Interviewer: The target is a bacterial (S)-ureidoglycine aminohydrolase cupin domain-containing protein.

Target sequence: MDISAITVLGATGRAPYVPPLSDYASASPSWAEAEFGCFDTATDSVRVGYWTGEPGTVRLDPWPYTEICSILTGRVAVADTAGGRIDFGPGDGFVVPKGFVGDWLTLEPATKYFIAVG

Starting minibinder sequence: HFERFANVRNPQVRELFDQARIVIAEYREGGPGDEEAREQTRASIRWLWVAIQRVLRANEGDPEARAALLFLLEQLREAVRGDPELLEELERLD

A model of the two together, with the target as the first chain:
Amino acid sequence: MDISAITVLGATGRAPYVPPLSDYASASPSWAEAEFGCFDTATDSVRVGYWTGEPGTVRLDPWPYTEICSILTGRVAVADTAGGRIDFGPGDGFVVPKGFVGDWLTLEPATKYFIAVG
Amino acid sequence: HFERFANVRNPQVRELFDQARIVIAEYREGGPGDEEAREQTRASIRWLWVAIQRVLRANEGDPEARAALLFLLEQLREAVRGDPELLEELERLD
């Protein structure tokens, strides 16, 4: 195995994928996002990509996989259904476990790397 | 004539140019026989429109970026002129 096995993360040269709104329990008017799949394991048990989003909110009920996020630019937040919220900015990393019910908020135009497990 | 703007300095604008080339090409290659693929390329166009509009608003004082972004909006309008429902949706997202 040589250097050609290394995958560089990002949007360059990749087609965007826009998740259908039916993936969400609810979504803001004019919700806009795109994913750029960069690396998947052979069984799709781990998917690694780059994401960009515009300000807005979606509800996931529930998060369908464990998601590790690393924020590159902008600001986002994750909120539960009991009034709890954590905001994240550039350089922050976090994990949303599979089965979590709550909101993803894009507070500013934002970019992230993400890893989806499960 | 995407080459007219090859030297635009704003990195967000350069990224949008790269994405526009890919998305427009996919939209033009789409045929009537694959509804799921067609829905995805329409969704990609909507996403790109919103992103261009945001960057345009953030750079109103930069004539080079503004000219490039207005050109991209016109390229998207041209690409979807045969899809009036999508064009109407894009105009509502302004």

Designer: All structures and binding outcomes here are a model's predictions about the interface, not measurements.

Interviewer: The first step changes the binder from E to Q at position 15, E to T at 26, S to T at 44 and R to D at 54. What happens?

Designer: It ranks far worse, so the starting design remains the baseline. Binder R54, on helix 2, lies against target P109 and forms a salt bridge with target E54. Aspartate puts a negative charge beside that glutamate instead. Repulsion is a plausible cause, though the binder also loses slight contacts at 15 and 26, and its T44 presses on target P16.

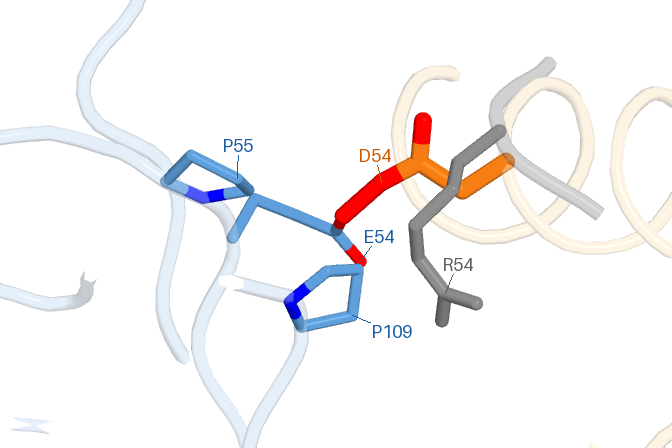
R to D at binder position 54, with the old side chain gray, the new one orange, and target E54, P55 and P109 blue. Dashes in these pictures mark polar contacts in a single prediction; only those that persist from model to model count as bonds in the text.

Interviewer: What about E to S at position 26 with A to I at 43?

Designer: The calculation strongly disfavors the pair, and no reliable bound structure emerges. In the baseline, binder A43 rests against target V18, while binder E26 only grazes target A15. Branched isoleucine may need more room than position 43 offers.

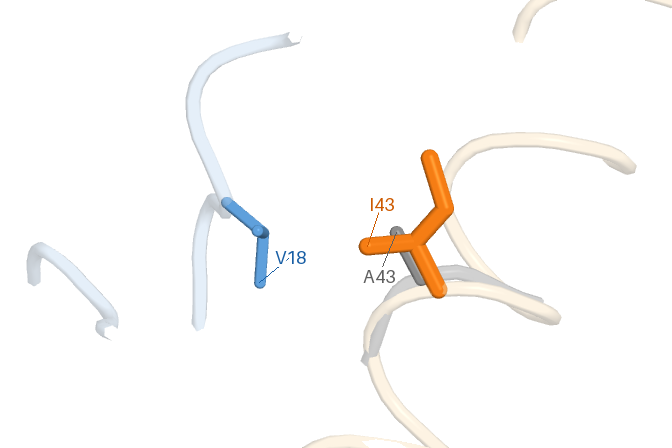
A to I at binder position 43, beside target V18.

Interviewer: And S to A at position 44 with R to W at 54?

Designer: This underperforms badly in silico, leaving the binder's placement uncertain. Binder S44 only brushes target P16 and V18, so suspicion falls on the tryptophan, which is bulky and cannot form a salt bridge with target E54.

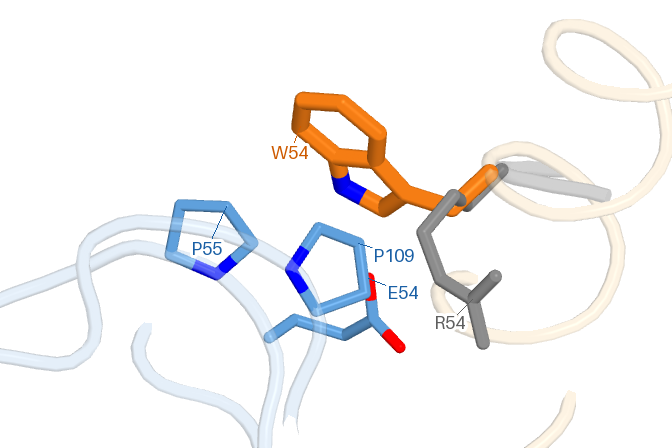
R to W at binder position 54, near target E54, P55 and P109.

Interviewer: The next step has E to D at position 15, A to G at 43, V to G at 50 and R to E at 54.

Designer: It ranks far worse, without a trustworthy complex to inspect. The glycines remove side chains that touch target V18 and A32, and glycine tends to destabilize helices. The charge facing target E54 is also reversed. Any of these could contribute.

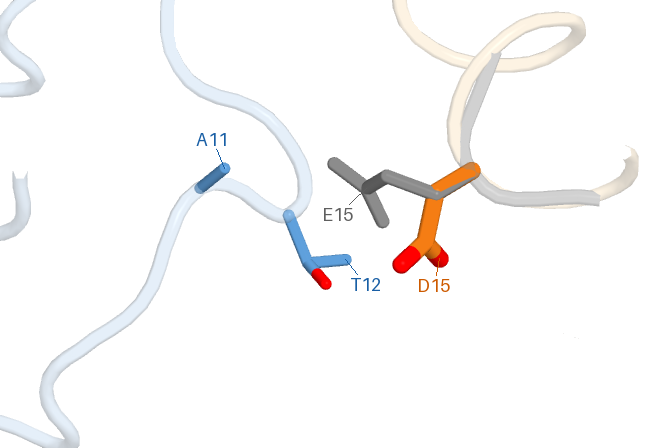
E to D at binder position 15, near target A11 and T12, with the variant overlaid on the baseline's pose.

Interviewer: How do I to T at position 22 and V to L at 23 fare?

Designer: They are predicted to diminish binding sharply, and the model cannot place the binder with confidence. On the baseline's helix 1, I22 covers target G13, R14 and A15, and V23 meets target P16. Threonine offers less nonpolar surface and leucine reaches farther than valine, so either might spoil the fit against this loop.

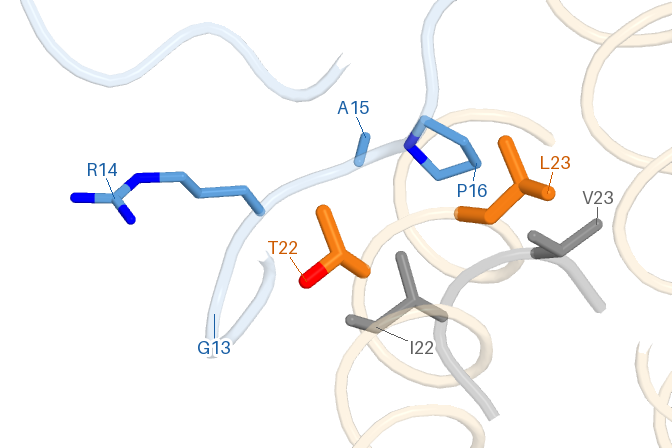
I to T at binder position 22 and V to L at 23, along target G13 through P16.

Interviewer: What comes of E to Q at position 26 and E to R at 39?

Designer: The design ranks far better and becomes the baseline, with both mutations carried forward. Binder E39 has no lasting target contact, whereas arginine lies against target P20 and hydrogen bonds to the backbone of target V18. Its long side chain carries hydrogen bond donors that glutamate lacks, which suits a loop's exposed carbonyls. The binder's unchanged R46 also gains hydrogen bonds to the backbone of target P29 and W31. Binder Q26 only skims target A15 and P16, so the contacts point to position 39, although neither mutation appears alone.

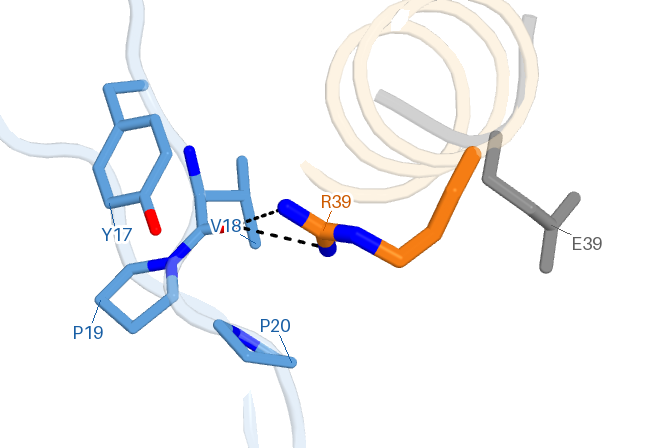
E to R at binder position 39, beside target Y17, V18, P19 and P20.

Interviewer: Now take I to F at position 22, A to G at 43, R to Y at 46 and R to K at 54.

Designer: That set is heavily disfavored, with no dependable binding geometry. Lysine keeps the positive charge at binder position 54, but that does not suffice here. Tyrosine may fail to reproduce the hydrogen bonds to target P29 and W31, phenylalanine may crowd target G13 and A15, and glycine removes the methyl group against target V18.

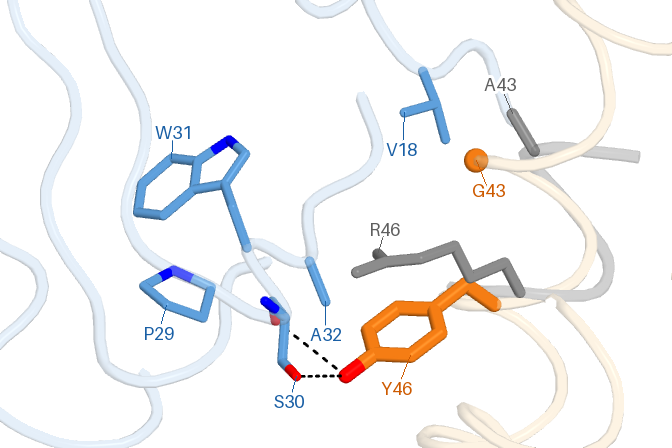
R to Y at binder position 46 and A to G at 43, with target V18 and P29 through A32.

Interviewer: What about D to E at position 18, Q to N at 40, S to A at 44 and A to V at 51?

Designer: This outperforms the baseline in silico, and all four mutations are kept. Binder D18 makes no consistent contact, but the longer glutamate hydrogen bonds to the backbone of target G13. Valine at 51 rests against target E54, which alanine scarcely reaches. Binder N40, though shorter than glutamine, retains hydrogen bonds to the backbone of target P16 and V18 and contact with Y17. Position 44 still touches only lightly. The added reach at 18 and 51 may help, but the credit cannot be divided.

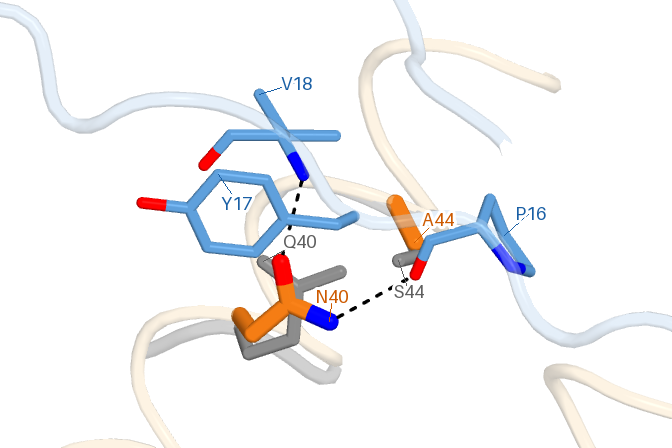
Q to N at binder position 40 and S to A at 44, beside target P16, Y17 and V18.

Interviewer: Next come Q to Y at position 26, R to W at 39, R to M at 46 and R to H at 54.

Designer: They rank far worse than the new baseline, and the bound arrangement is unresolved. Binder R39 and R46 hydrogen bond to the target's backbone, and R54 pairs with target E54. Tryptophan has a very different shape, methionine's side chain donates no hydrogen bonds, and histidine is mostly neutral, so those links probably suffer.

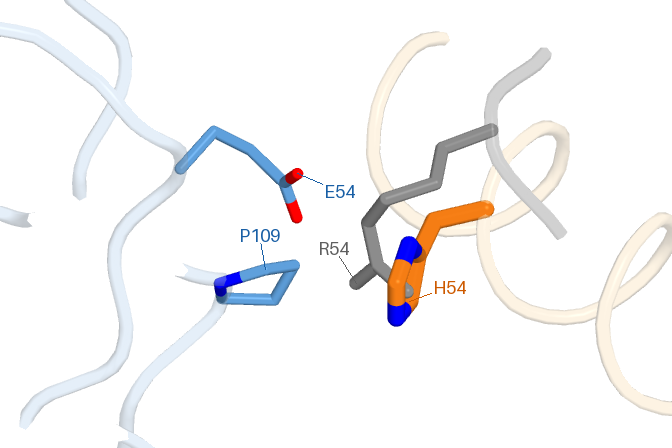
R to H at binder position 54, near target E54 and P109.

Interviewer: And V to L at position 23 with R to E at 54?

Designer: Predicted binding is greatly diminished, and no convincing complex forms. Leucine may fit poorly against target P16, and glutamate would be expected to repel target E54. Each mutation also appears in an earlier disfavored step, though never by itself.

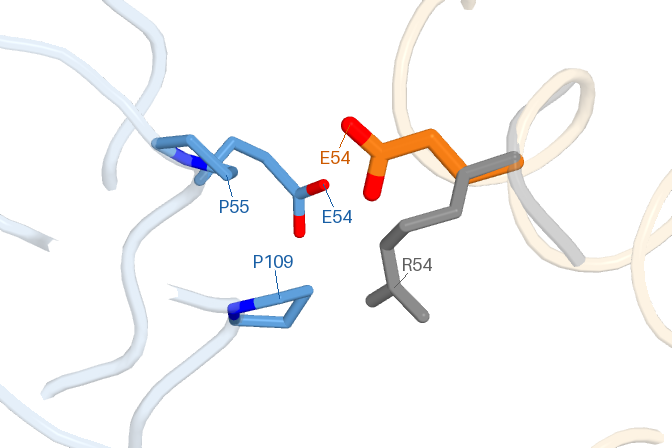
R to E at binder position 54, near target E54, P55 and P109, with the variant overlaid on the baseline's pose.

Interviewer: How about R to F at position 39 and W to F at 47?

Designer: The pair underperforms by a wide margin in silico. Binder W47 spreads across target P16 and A32 and the strand residues E33, A34, F36 and T52. The smaller phenylalanine keeps most of that and touches target V18, but loses F36. Binder F39 no longer engages the target, binder N40 loses its backbone hydrogen bonds, and binder R46 loses its bond to target W31. A new contact between binder I22 and target R14 apparently cannot compensate.

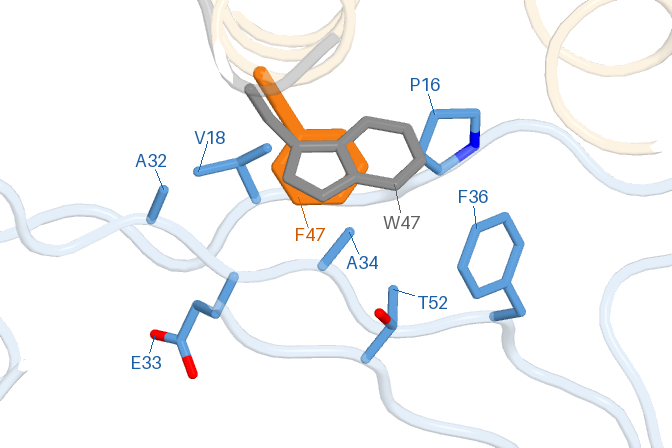
W to F at binder position 47, among target P16, V18, A32, E33, A34, F36 and T52.

Interviewer: What follows from I to L at position 22 and W to K at 47?

Designer: The calculation strongly disfavors them and gives no reliable placement. Lysine replaces a broad aromatic ring with a flexible, charged chain, probably a poor match for target P16, A34 and F36. Leucine's different branching could also matter against target G13 and A15.

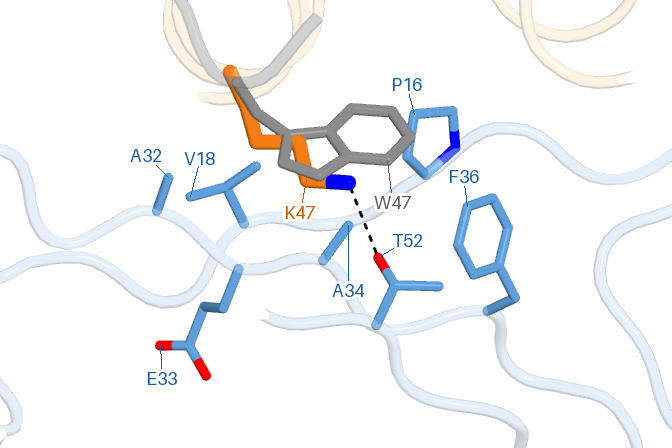
W to K at binder position 47, among target P16, V18, A32, E33, A34, F36 and T52.

Interviewer: Then A to R at position 43 with A to Y at 44?

Designer: It ranks far worse. Locally there are gains: binder R43 hydrogen bonds to the backbone of target V18 and reaches P20, and binder Y44 leans on target P16. Farther off, binder L93 meets target S30. But on helix 1, E18 loses its bond to target G13, and I22 leaves target G13 and A15. The larger side chains may shift the binder at that helix's expense.

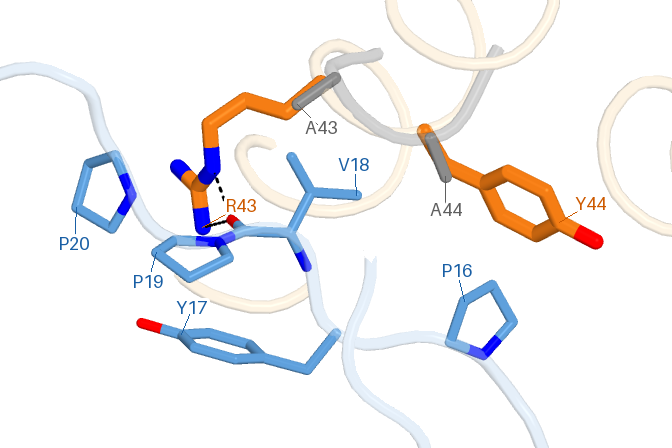
A to R at binder position 43 and A to Y at 44, along target P16 through P20.

Interviewer: Where do Q to M at position 19 and R to I at 39 land?

Designer: They rank worse, so the baseline stands. Binder M19 stays against target F36 and adds P16, but gives up glutamine's hydrogen bond to the backbone of target R14. Binder I39 loses the arginine's hold on target V18 and P20. The hydrogen bonds from binder E18 and N40 disappear too, suggesting a looser fit along the loop.

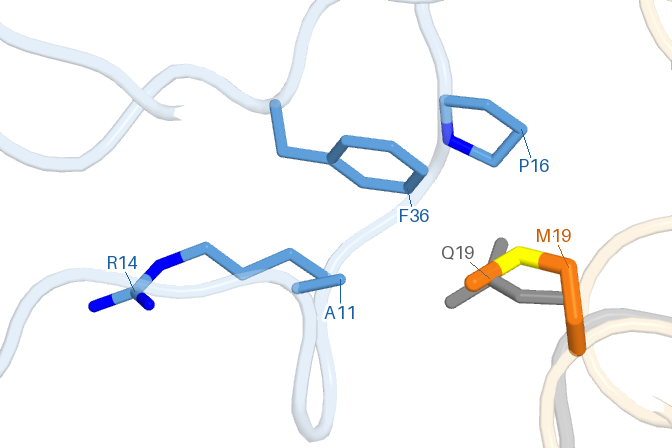
Q to M at binder position 19, with target A11, R14, P16 and F36.

Interviewer: And Q to L at position 19 with T to A at 41?

Designer: This ranks about the same and is not adopted. Binder position 41 has no persistent contact either way. Leucine keeps the contact with target F36, and binder I22 picks up target R14, while the hydrogen bonds from binder positions 19 and 18 vanish. Those bonds seem dispensable here, which suggests that position 39 matters more in the previous step.

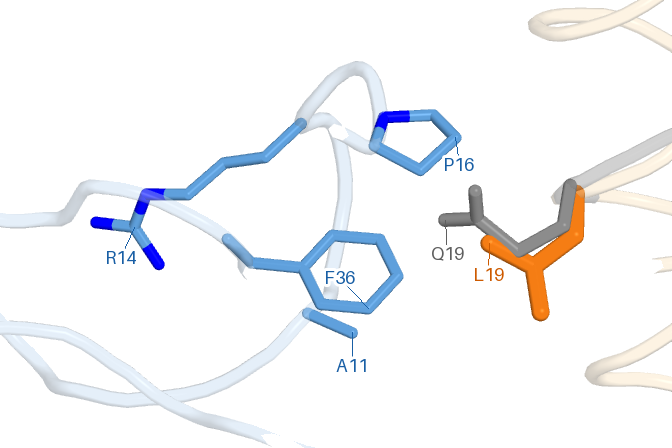
Q to L at binder position 19, with target A11, R14, P16 and F36.

Interviewer: What about R to P at position 46, W to Y at 47, V to E at 51 and L to V at 93?

Designer: They are predicted to diminish binding severely, with no credible bound structure. Proline can disrupt helix 2 and cannot supply the arginine's hydrogen bonds, tyrosine offers less surface than tryptophan, and binder E51 would put negative charge near target E54. Binder L93 has no stable target contact, so the contacts say little about its role.

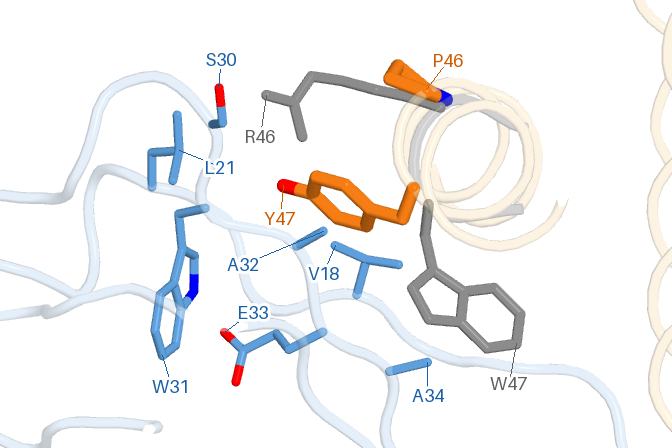
W to Y at binder position 47 and R to P at 46, near target V18, L21 and S30 through A34, with the variant overlaid on the baseline's pose.

Interviewer: Which design is best overall?

Designer: The one from the eighth step, which ranks far better than the start and has a confidently predicted interface. It carries D to E at position 18, E to Q at 26, E to R at 39, Q to N at 40, S to A at 44 and A to V at 51.

Final sequence: HFERFANVRNPQVRELFEQARIVIAQYREGGPGDEEARRNTRAAIRWLWVVIQRVLRANEGDPEARAALLFLLEQLREAVRGDPELLEELERLD

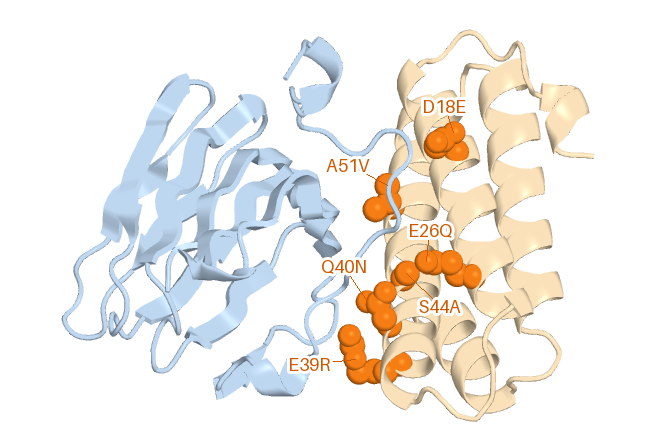
The whole final complex, with the target pale blue, the binder pale orange and side chains that differ from the start as orange spheres.

Interviewer: So what does this target want from a binder?

Designer: The mutations always come in groups, so individual preferences are inferences. On binder helix 2, the predictions favor a broad aromatic W47 over the target's strands, and hydrogen bond donors facing its loop backbone: R39 and N40 toward the stretch around target V18, and R46 toward target P29 and W31. They also favor arginine at 54 opposite target E54, alanine at 43 and 44, and valine at 50 and 51.

On helix 1, they favor the nonpolar I22 and V23 against target G13 through P16. Binder position 19 appears to accept glutamine or leucine against target F36.

The predictions disfavor designs that put negative charge near target E54, replace the interface arginines or tryptophan, add bulk at binder positions 43 and 44, or introduce glycine or proline into helix 2.